Substitutions in a minibinder against a DUF3168 domain-containing protein

The target was a DUF3168 domain-containing protein.

Target sequence: MTLLNIADMLSDILDLQDVYAGTIDGNLDKCIGVYNAKTSKPQRICIGGKACTKTLEKHISVLIHWTDTPTQAEIKAQSVLDILSDIRQYNGDGFTVKYLECKEPVSVGRDERGVCEYVIEATVYYERNE

Starting binder sequence: GPGFSKKAISIYRKIGSTAKKAAEAYEKGKATKKFTKKSLDKLEKLYKEFLKENPHNKEGAESFQQIIDESRRDPKSLIKFWPVADDILSSLN

A model of the two together, with the target as the first chain:
Amino acid sequence: MTLLNIADMLSDILDLQDVYAGTIDGNLDKCIGVYNAKTSKPQRICIGGKACTKTLEKHISVLIHWTDTPTQAEIKAQSVLDILSDIRQYNGDGFTVKYLECKEPVSVGRDERGVCEYVIEATVYYERNE
Amino acid sequence: GPGFSKKAISIYRKIGSTAKKAAEAYEKGKATKKFTKKSLDKLEKLYKEFLKENPHNKEGAESFQQIIDESRRDPKSLIKFWPVADDILSSLN
Repeated sequence: MTLLNIADMLSDILDLQDVYAGTIDGNLDKCIGVYNAKTSKPQRICIGGKACTKTLEKHISVLIHWTDTPTQAEIKAQSVLDILSDIRQYNGDGFTVKYLECKEPVSVGRDERGVCEYVIEATVYYERNE
Repeated sequence: GPGFSKKAISIYRKIGSTAKKAAEAYEKGKATKKFTKKSLDKLEKLYKEFLKENPHNKEGAESFQQIIDESRRDPKSLIKFWPVADDILSSLN
């Protein structure tokens, strides 16, 4: 499952066209970017062992680049958190997202154009469909 | 199959169904403190019995215990049993 697959899922669920994988369009006042995140946590193994472990983990950061108004950005970031936290059994092309484990949005300040930005760190629990 | 004994398969299935019910009860707002404690006590007993039949999977046991411990502190962690239950029950098909 790729970052582009997650960006397409977010675009679908959020009904938002400007969702990007590994970047954003900084000229826009409203867009979302999805990035790979590092983790120190080991991959989870099912109690039946590796052979019974179908669930995979992808660690992501969701960058919410959303207007020059701090309150609007905060409301949007909370809305994205709520939507991500409610995902259950999203069926994509060759994968199923089971659920996401999300941290609270953290403000990362403003970009060069004064656009407010929030980051949501998340773990995507998914399986590959064959 | 997972290649377990008949006894181990029975315990493994009970772990999967109990874990699924715990996650679903939390999500539906039906996970009372009493239900949650009872479910976690049952899961802890069952997984330890499963390990007697399958002593090689210490890593999986550690992961399962961590979810139990987190869920005793904060019932929001019951949702973490959802993918575990899905893996268990799907592997028995």

All structures and effects on binding were computed rather than measured, with each outcome judged from a predicted interface.

The first candidate carried N57L, in a binder loop where Asn57 had hydrogen bonded to the backbone of target Cys46 and Ile47. In this variant, the binder's predicted hold on the target was stronger, and it became the incumbent, the design to build on and compare against. Leu57 packed against target Gly48, suggesting that a nonpolar cover for this target loop was worth more than the hydrogen bonds.

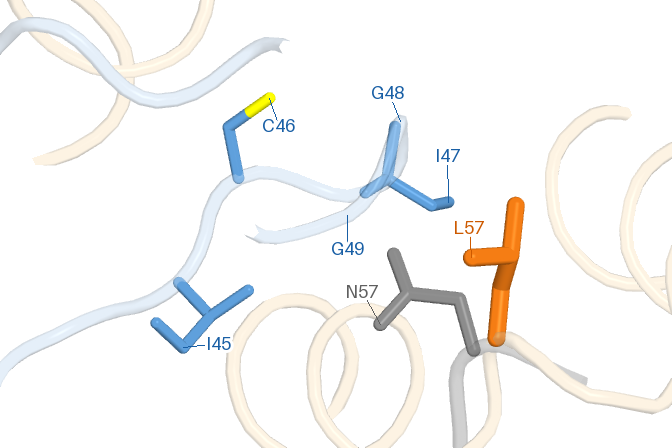
N57L is shown with the old side chain in gray, the new one in orange and target residues Ile45 to Gly49 in blue. Throughout, dashed lines are the polar contacts of just the one model drawn; the discussion ignores those that don't recur across predictions.

The substitution E27I removed a glutamate in binder helix 1 that had formed a salt bridge with target Arg88. It likely left modelled complex formation about unaffected, and the incumbent stayed. Ile27 only grazed Arg88. Binder Trp82 gained a hydrogen bond to target Gln89 while binder Ser90 lost one to target Lys54, so the salt bridge was perhaps dispensable or its loss offset.

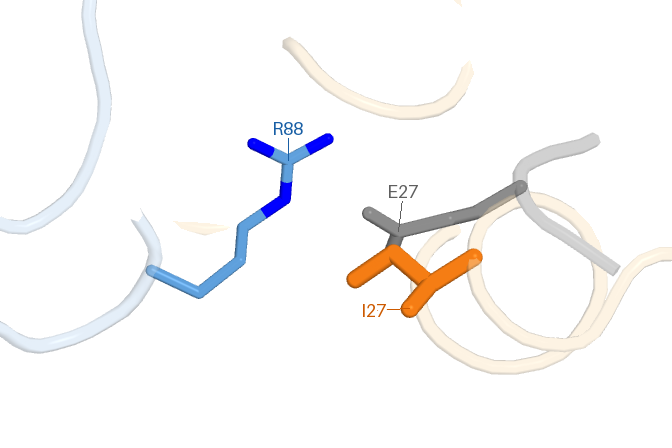
E27I is shown with target Arg88.

In binder helix 4, D87V replaced an aspartate that had lain against target Cys46 and Thr53 to Thr55. Asp87 had also hydrogen bonded to the target's Lys54 and Thr55 backbone and Thr55 side chain, and paired with its Lys98. Taken alone, the variant was predicted to bind far less tightly than the incumbent and was discarded. It could not be placed reliably on the target, probably because valine cannot supply the carboxylate's polar bonds.

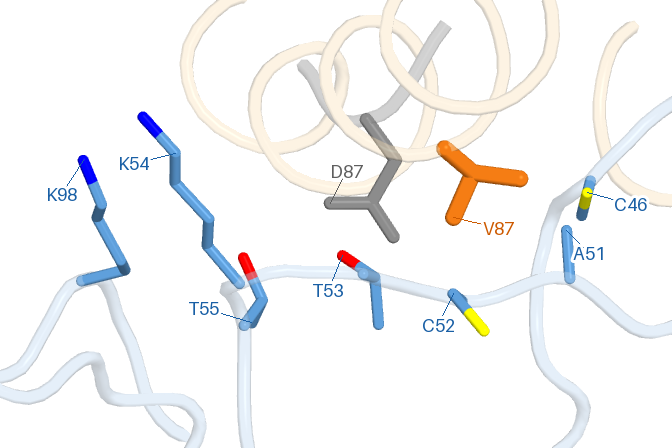
D87V is shown with target Cys46, Ala51 to Thr55 and Lys98.

The next candidate, P2Q, altered the binder's N-terminal loop, where Pro2 had brushed target Cys52. The variant was expected to lose affinity and was not kept. Gln2 made marginal contact with target Ala51, and binder Asp86 settled against target Lys98. These small shifts did not explain the loss.

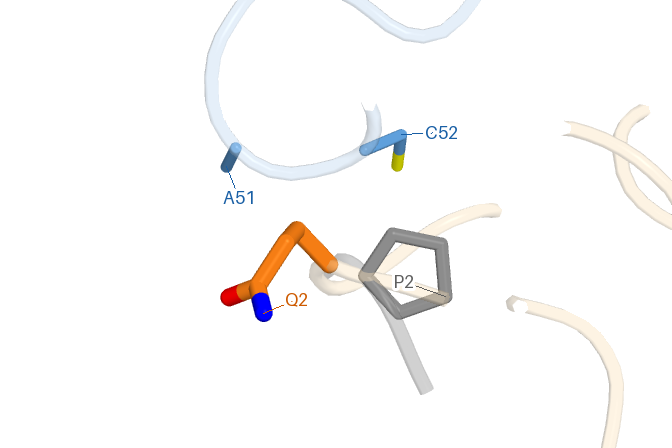
P2Q is shown with target Ala51 and Cys52.

The pair I15L/W82E changed binder Ile15, which had packed from helix 1 against target Ile47, and binder Trp82 in helix 4, which had no consistent target contact. The binder's computed hold was far weaker, and both substitutions were dropped. No dependable bound arrangement emerged. Exchanging a large aromatic group for a charge may have disturbed the binder's own packing, but neither substitution was tested separately.

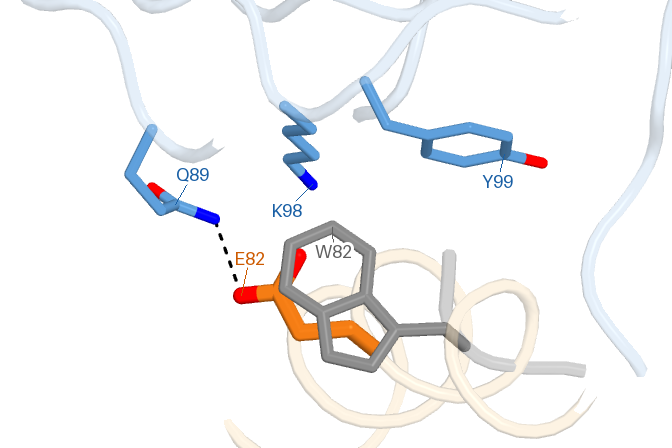
W82E is shown with target Gln89, Lys98 and Tyr99.

Both substitutions in S77D/I79M lay in binder helix 4, where Ser77 had no lasting target contact and Ile79 had rested on target Tyr99. The pair was predicted to favor complex formation and joined the incumbent. Asp77 found no steady partner, whereas Met79 reached target Arg88 as well as Tyr99. Binder Glu70 gained a salt bridge to target Arg44, and binder Lys80 and Trp82 packed against target Glu101 and Arg88, respectively. Methionine's flexible reach may have helped, although the credit could not be divided.

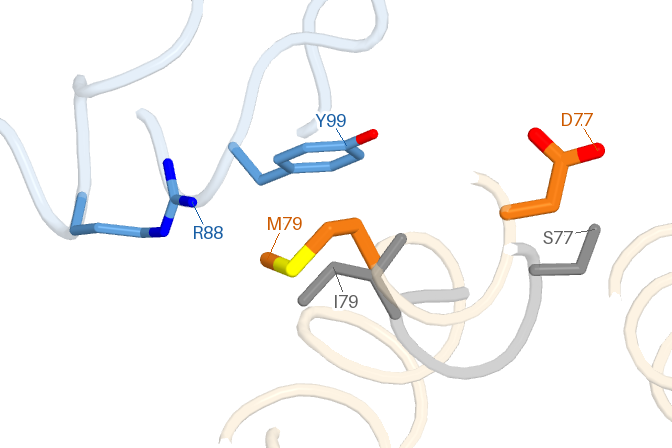
S77D/I79M is shown with target Arg88 and Tyr99.

In binder helix 2, Y47G removed a tyrosine that had no persistent target contact in the incumbent. On its own, the variant was modelled as binding more tightly, and it was carried forward. Gly47 scarcely met target Ile47, but binder Phe50 now lay against target Gly48, and binder Ser63 hydrogen bonded to the backbone of target Ile45. Removing the ring may have let this target loop seat more closely.

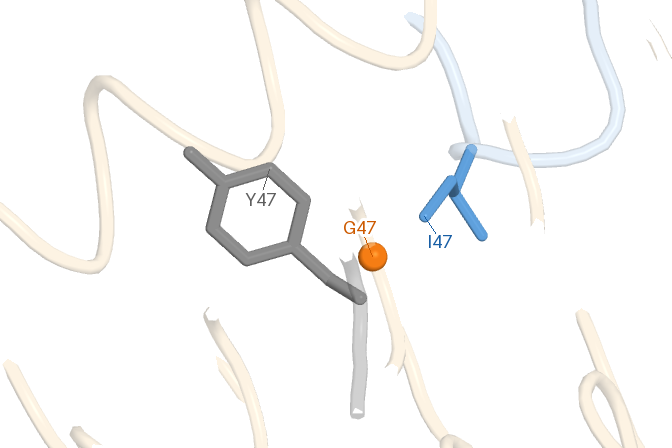
Y47G is shown with target Ile47.

The substitution G60M added a side chain in binder helix 3, where Gly60 had lightly touched target Ile45, Cys46 and Ile47. The variant was predicted to suffer a large loss of affinity and was rejected. Met60 packed against those residues and target Gly49, and binder Ile67 met target Arg44. However, binder Glu59 lost its packing and Ser63 its hydrogen bond with target Ile45, while binder Trp82 left target Arg88. Methionine's particular fit may have displaced better interactions than it supplied.

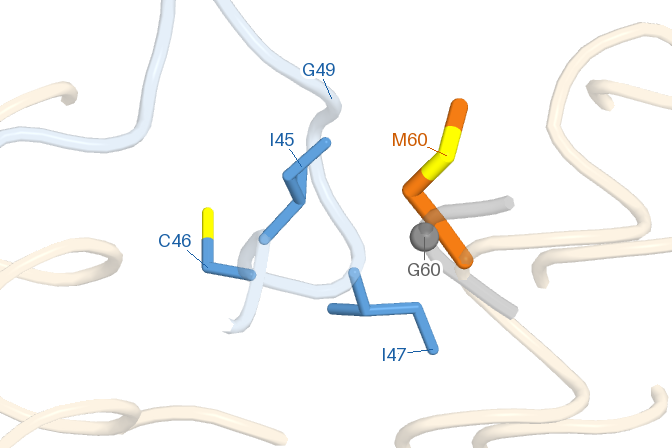
G60M is shown with target Ile45, Cys46, Ile47 and Gly49.

In the same binder helix, S63T replaced the serine that had both packed against target Ile45 and bonded to its backbone. The binder's predicted hold was essentially unchanged, so Ser63 remained. Thr63 only skimmed Ile45, and binder Trp82 lost contact with target Arg88. Neither that contact nor the hydrogen bond therefore appeared essential.

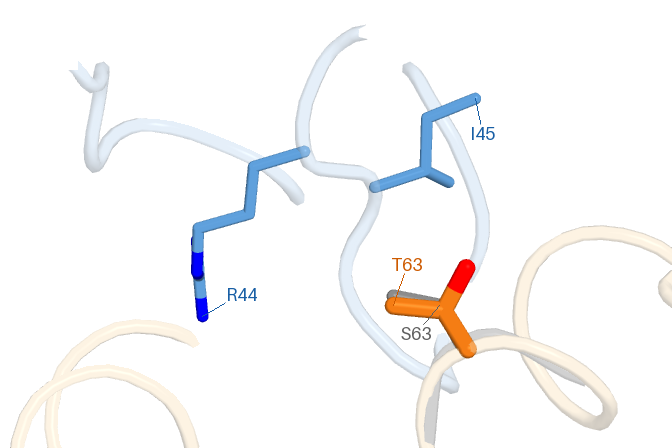
S63T is shown with target Arg44 and Ile45.

Near the end of binder helix 4, S91E changed a serine that had sat against target Cys52. The substitution likely disfavored complex formation in the prediction and was set aside. Glu91 still touched Cys52, and binder Tyr12 gained contact with target Cys46. The contacts gave no clear cause, though bringing an unpaired charge to an interface can be costly.

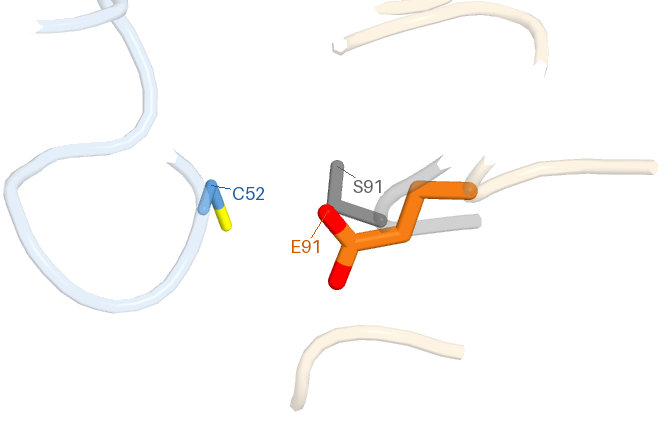
S91E is shown with target Cys52.

The candidate D87Y returned to binder Asp87, which retained its packing and hydrogen bonds around target Lys54 and Thr55 and now formed salt bridges with target Arg44 and Lys98. Taken alone, the variant was expected to bind far less tightly than the incumbent, and the aspartate stayed. The modelled complex was too uncertain to interpret. Like valine, tyrosine presumably could not replace a compact, charged hydrogen bond acceptor.

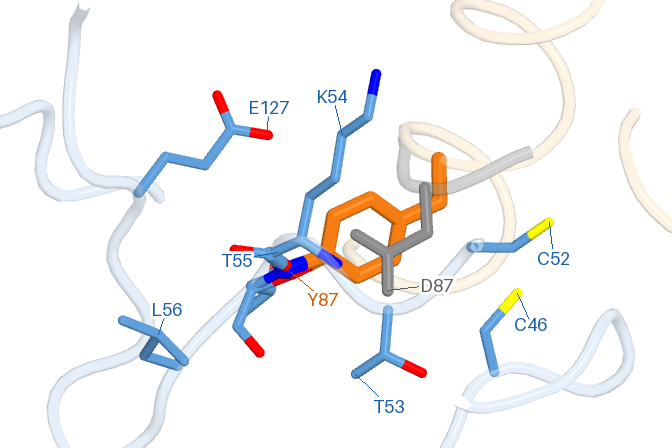
D87Y is shown with target Cys46, Cys52 to Leu56 and Glu127.

One turn along binder helix 4, S90W replaced a serine that had contacted target Lys54. The variant was predicted to gain affinity and became the incumbent. Trp90 spanned target Cys52 and Lys54, and binder Tyr12 reached target Cys46, although binder Asp87 lost its salt bridge to target Lys98. The broad indole ring probably helped by covering the cysteine and the nonpolar stem of Lys54.

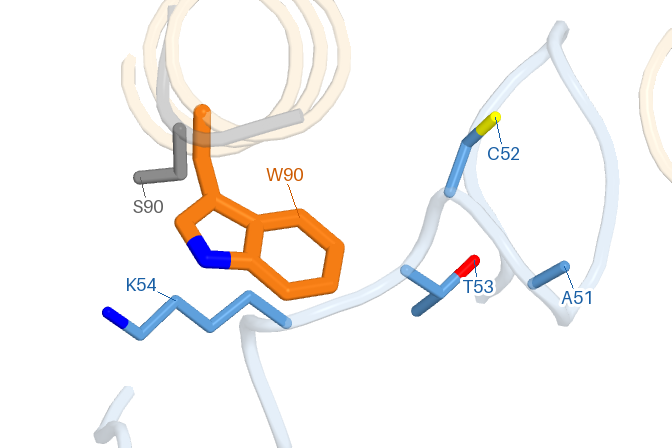
S90W is shown with target Ala51 to Lys54.

The substitution P83L removed a proline in binder helix 4 that had packed against target Thr55, Tyr99 and Tyr125. It was computed to favor complex formation and was retained. Leu83 kept those partners and added target Arg44 and Lys98, while binder Ile67 also met Arg44. Leucine likely filled the space between the target's loop and strands more fully, and it generally suits a helix better than proline.

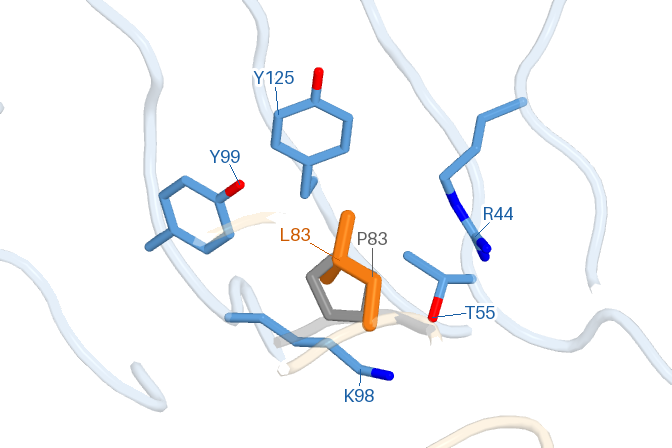
P83L is shown with target Arg44, Thr55, Lys98, Tyr99 and Tyr125.

The pair L83W/W90E replaced that leucine together with the binder tryptophan that had covered target Cys52 and Lys54. The binder's modelled hold was weaker, and the incumbent stood. Trp83 gained target Ile45 and Cys46 but left Lys98, while Glu90 paired with target Lys54 and lay near the like charge of target Glu127. Despite some new contacts elsewhere, binder Asp87 lost its salt bridge to target Arg44. Crowding at position 83, or repulsion and lost packing at 90, could have been responsible.

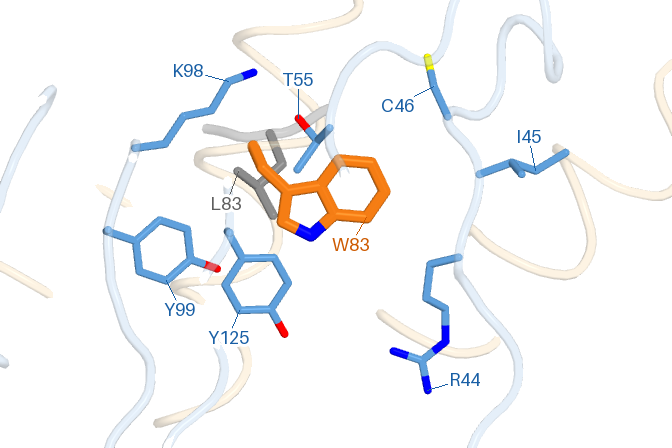
L83W is shown with target Arg44 to Cys46, Thr55, Lys98, Tyr99 and Tyr125.

With P2Y, an aromatic residue replaced binder Pro2, still in glancing contact with target Cys52. By itself, the variant was predicted to bind about as tightly as the incumbent and was not adopted. Tyr2 made no sustained target contact, suggesting that proline's light touch mattered little. Why glutamine had fared worse remained unclear.

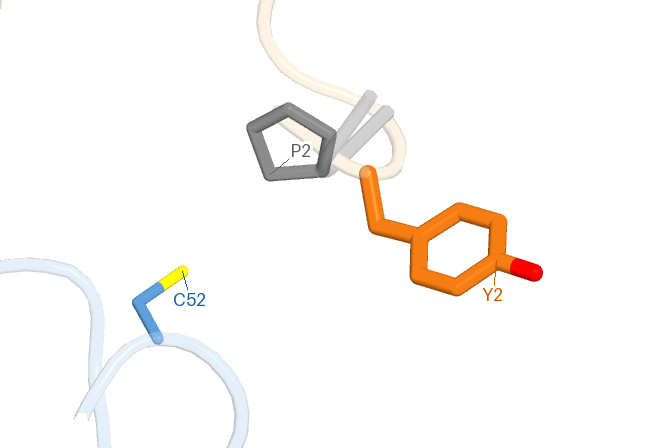
P2Y is shown with target Cys52.

The substitution L57I exchanged the binder's loop leucine, which had rested against target Gly48, for its isomer. The variant was expected to keep roughly the incumbent's affinity, and leucine stayed. Ile57 packed against target Ile47 instead, and binder Phe50 lost contact with Gly48. Either branched nonpolar side chain apparently served here.

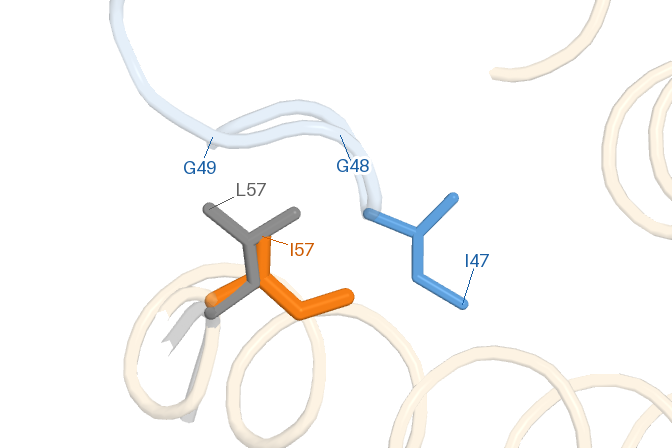
L57I is shown with target Ile47, Gly48 and Gly49.

The candidate G60Y placed a ring at binder Gly60, which still only grazed target Ile45 to Ile47. The binder's predicted hold was about the same, and glycine was kept. Tyr60 packed against target Arg44, Ile47, Gly49 and Lys50 and hydrogen bonded to the Lys50 backbone. Binder Glu59 paired with target Arg44 and binder Ile15 met target Ile47, but binder Ser63 and Ile67 lost their target contacts. These gains may have repaid the disturbance as methionine's had not, so size alone did not decide the outcome here.

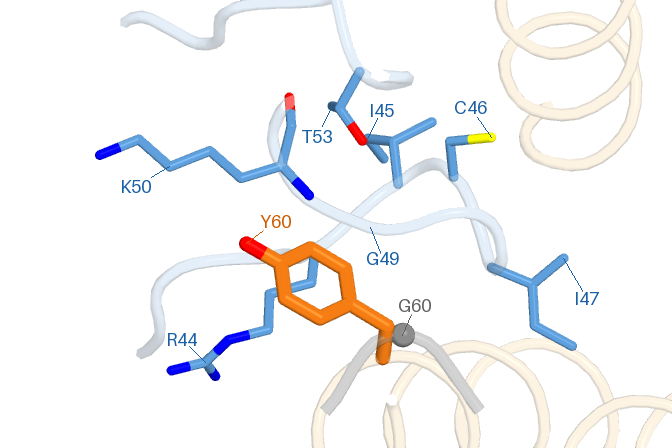
G60Y is shown with target Arg44 to Ile47, Gly49, Lys50 and Thr53.

The best design overall carried Y47G/N57L/S77D/I79M/P83L/S90W. It ranked far above the starting binder, and its interface was predicted with confidence.

Final binder sequence: GPGFSKKAISIYRKIGSTAKKAAEAYEKGKATKKFTKKSLDKLEKLGKEFLKENPHLKEGAESFQQIIDESRRDPKDLMKFWLVADDILWSLN

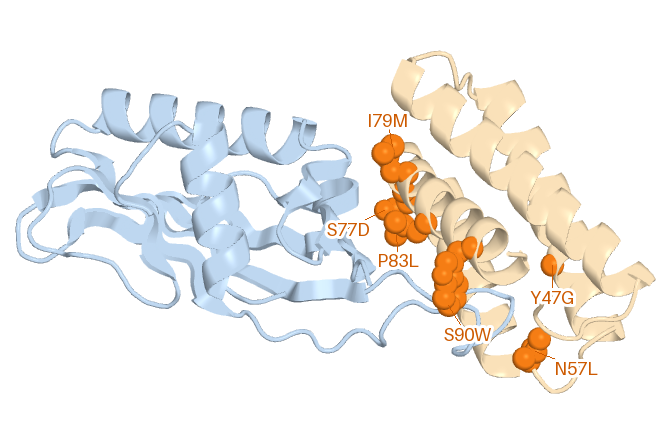
The final complex is shown with the target in pale blue, the binder in pale orange and side chains that differ from the start as orange spheres.

The predictions favored a binder anchored by helix 4, with Asp87 hydrogen bonding to target Lys54 and Thr55 and pairing with target Arg44. Around it, they favored leucine at binder position 83 against target Tyr99 and Tyr125, tryptophan at 90 over target Cys52 and Lys54, and serine rather than glutamate at 91. Binder Asp77 and Met79 were supported only as a pair. The target loop from Ile45 to Gly48 suited a largely nonpolar binder surface of Phe4, Tyr12, Phe50 and Phe64, with leucine or isoleucine at 57 and glycine rather than tyrosine at 47.

The predictions weighed most heavily against replacing binder Asp87, placing methionine at 60 or introducing I15L/W82E, and also against P2Q and L83W/W90E. Larger side chains were favored at some positions, but added contacts alone did not ensure tighter predicted binding.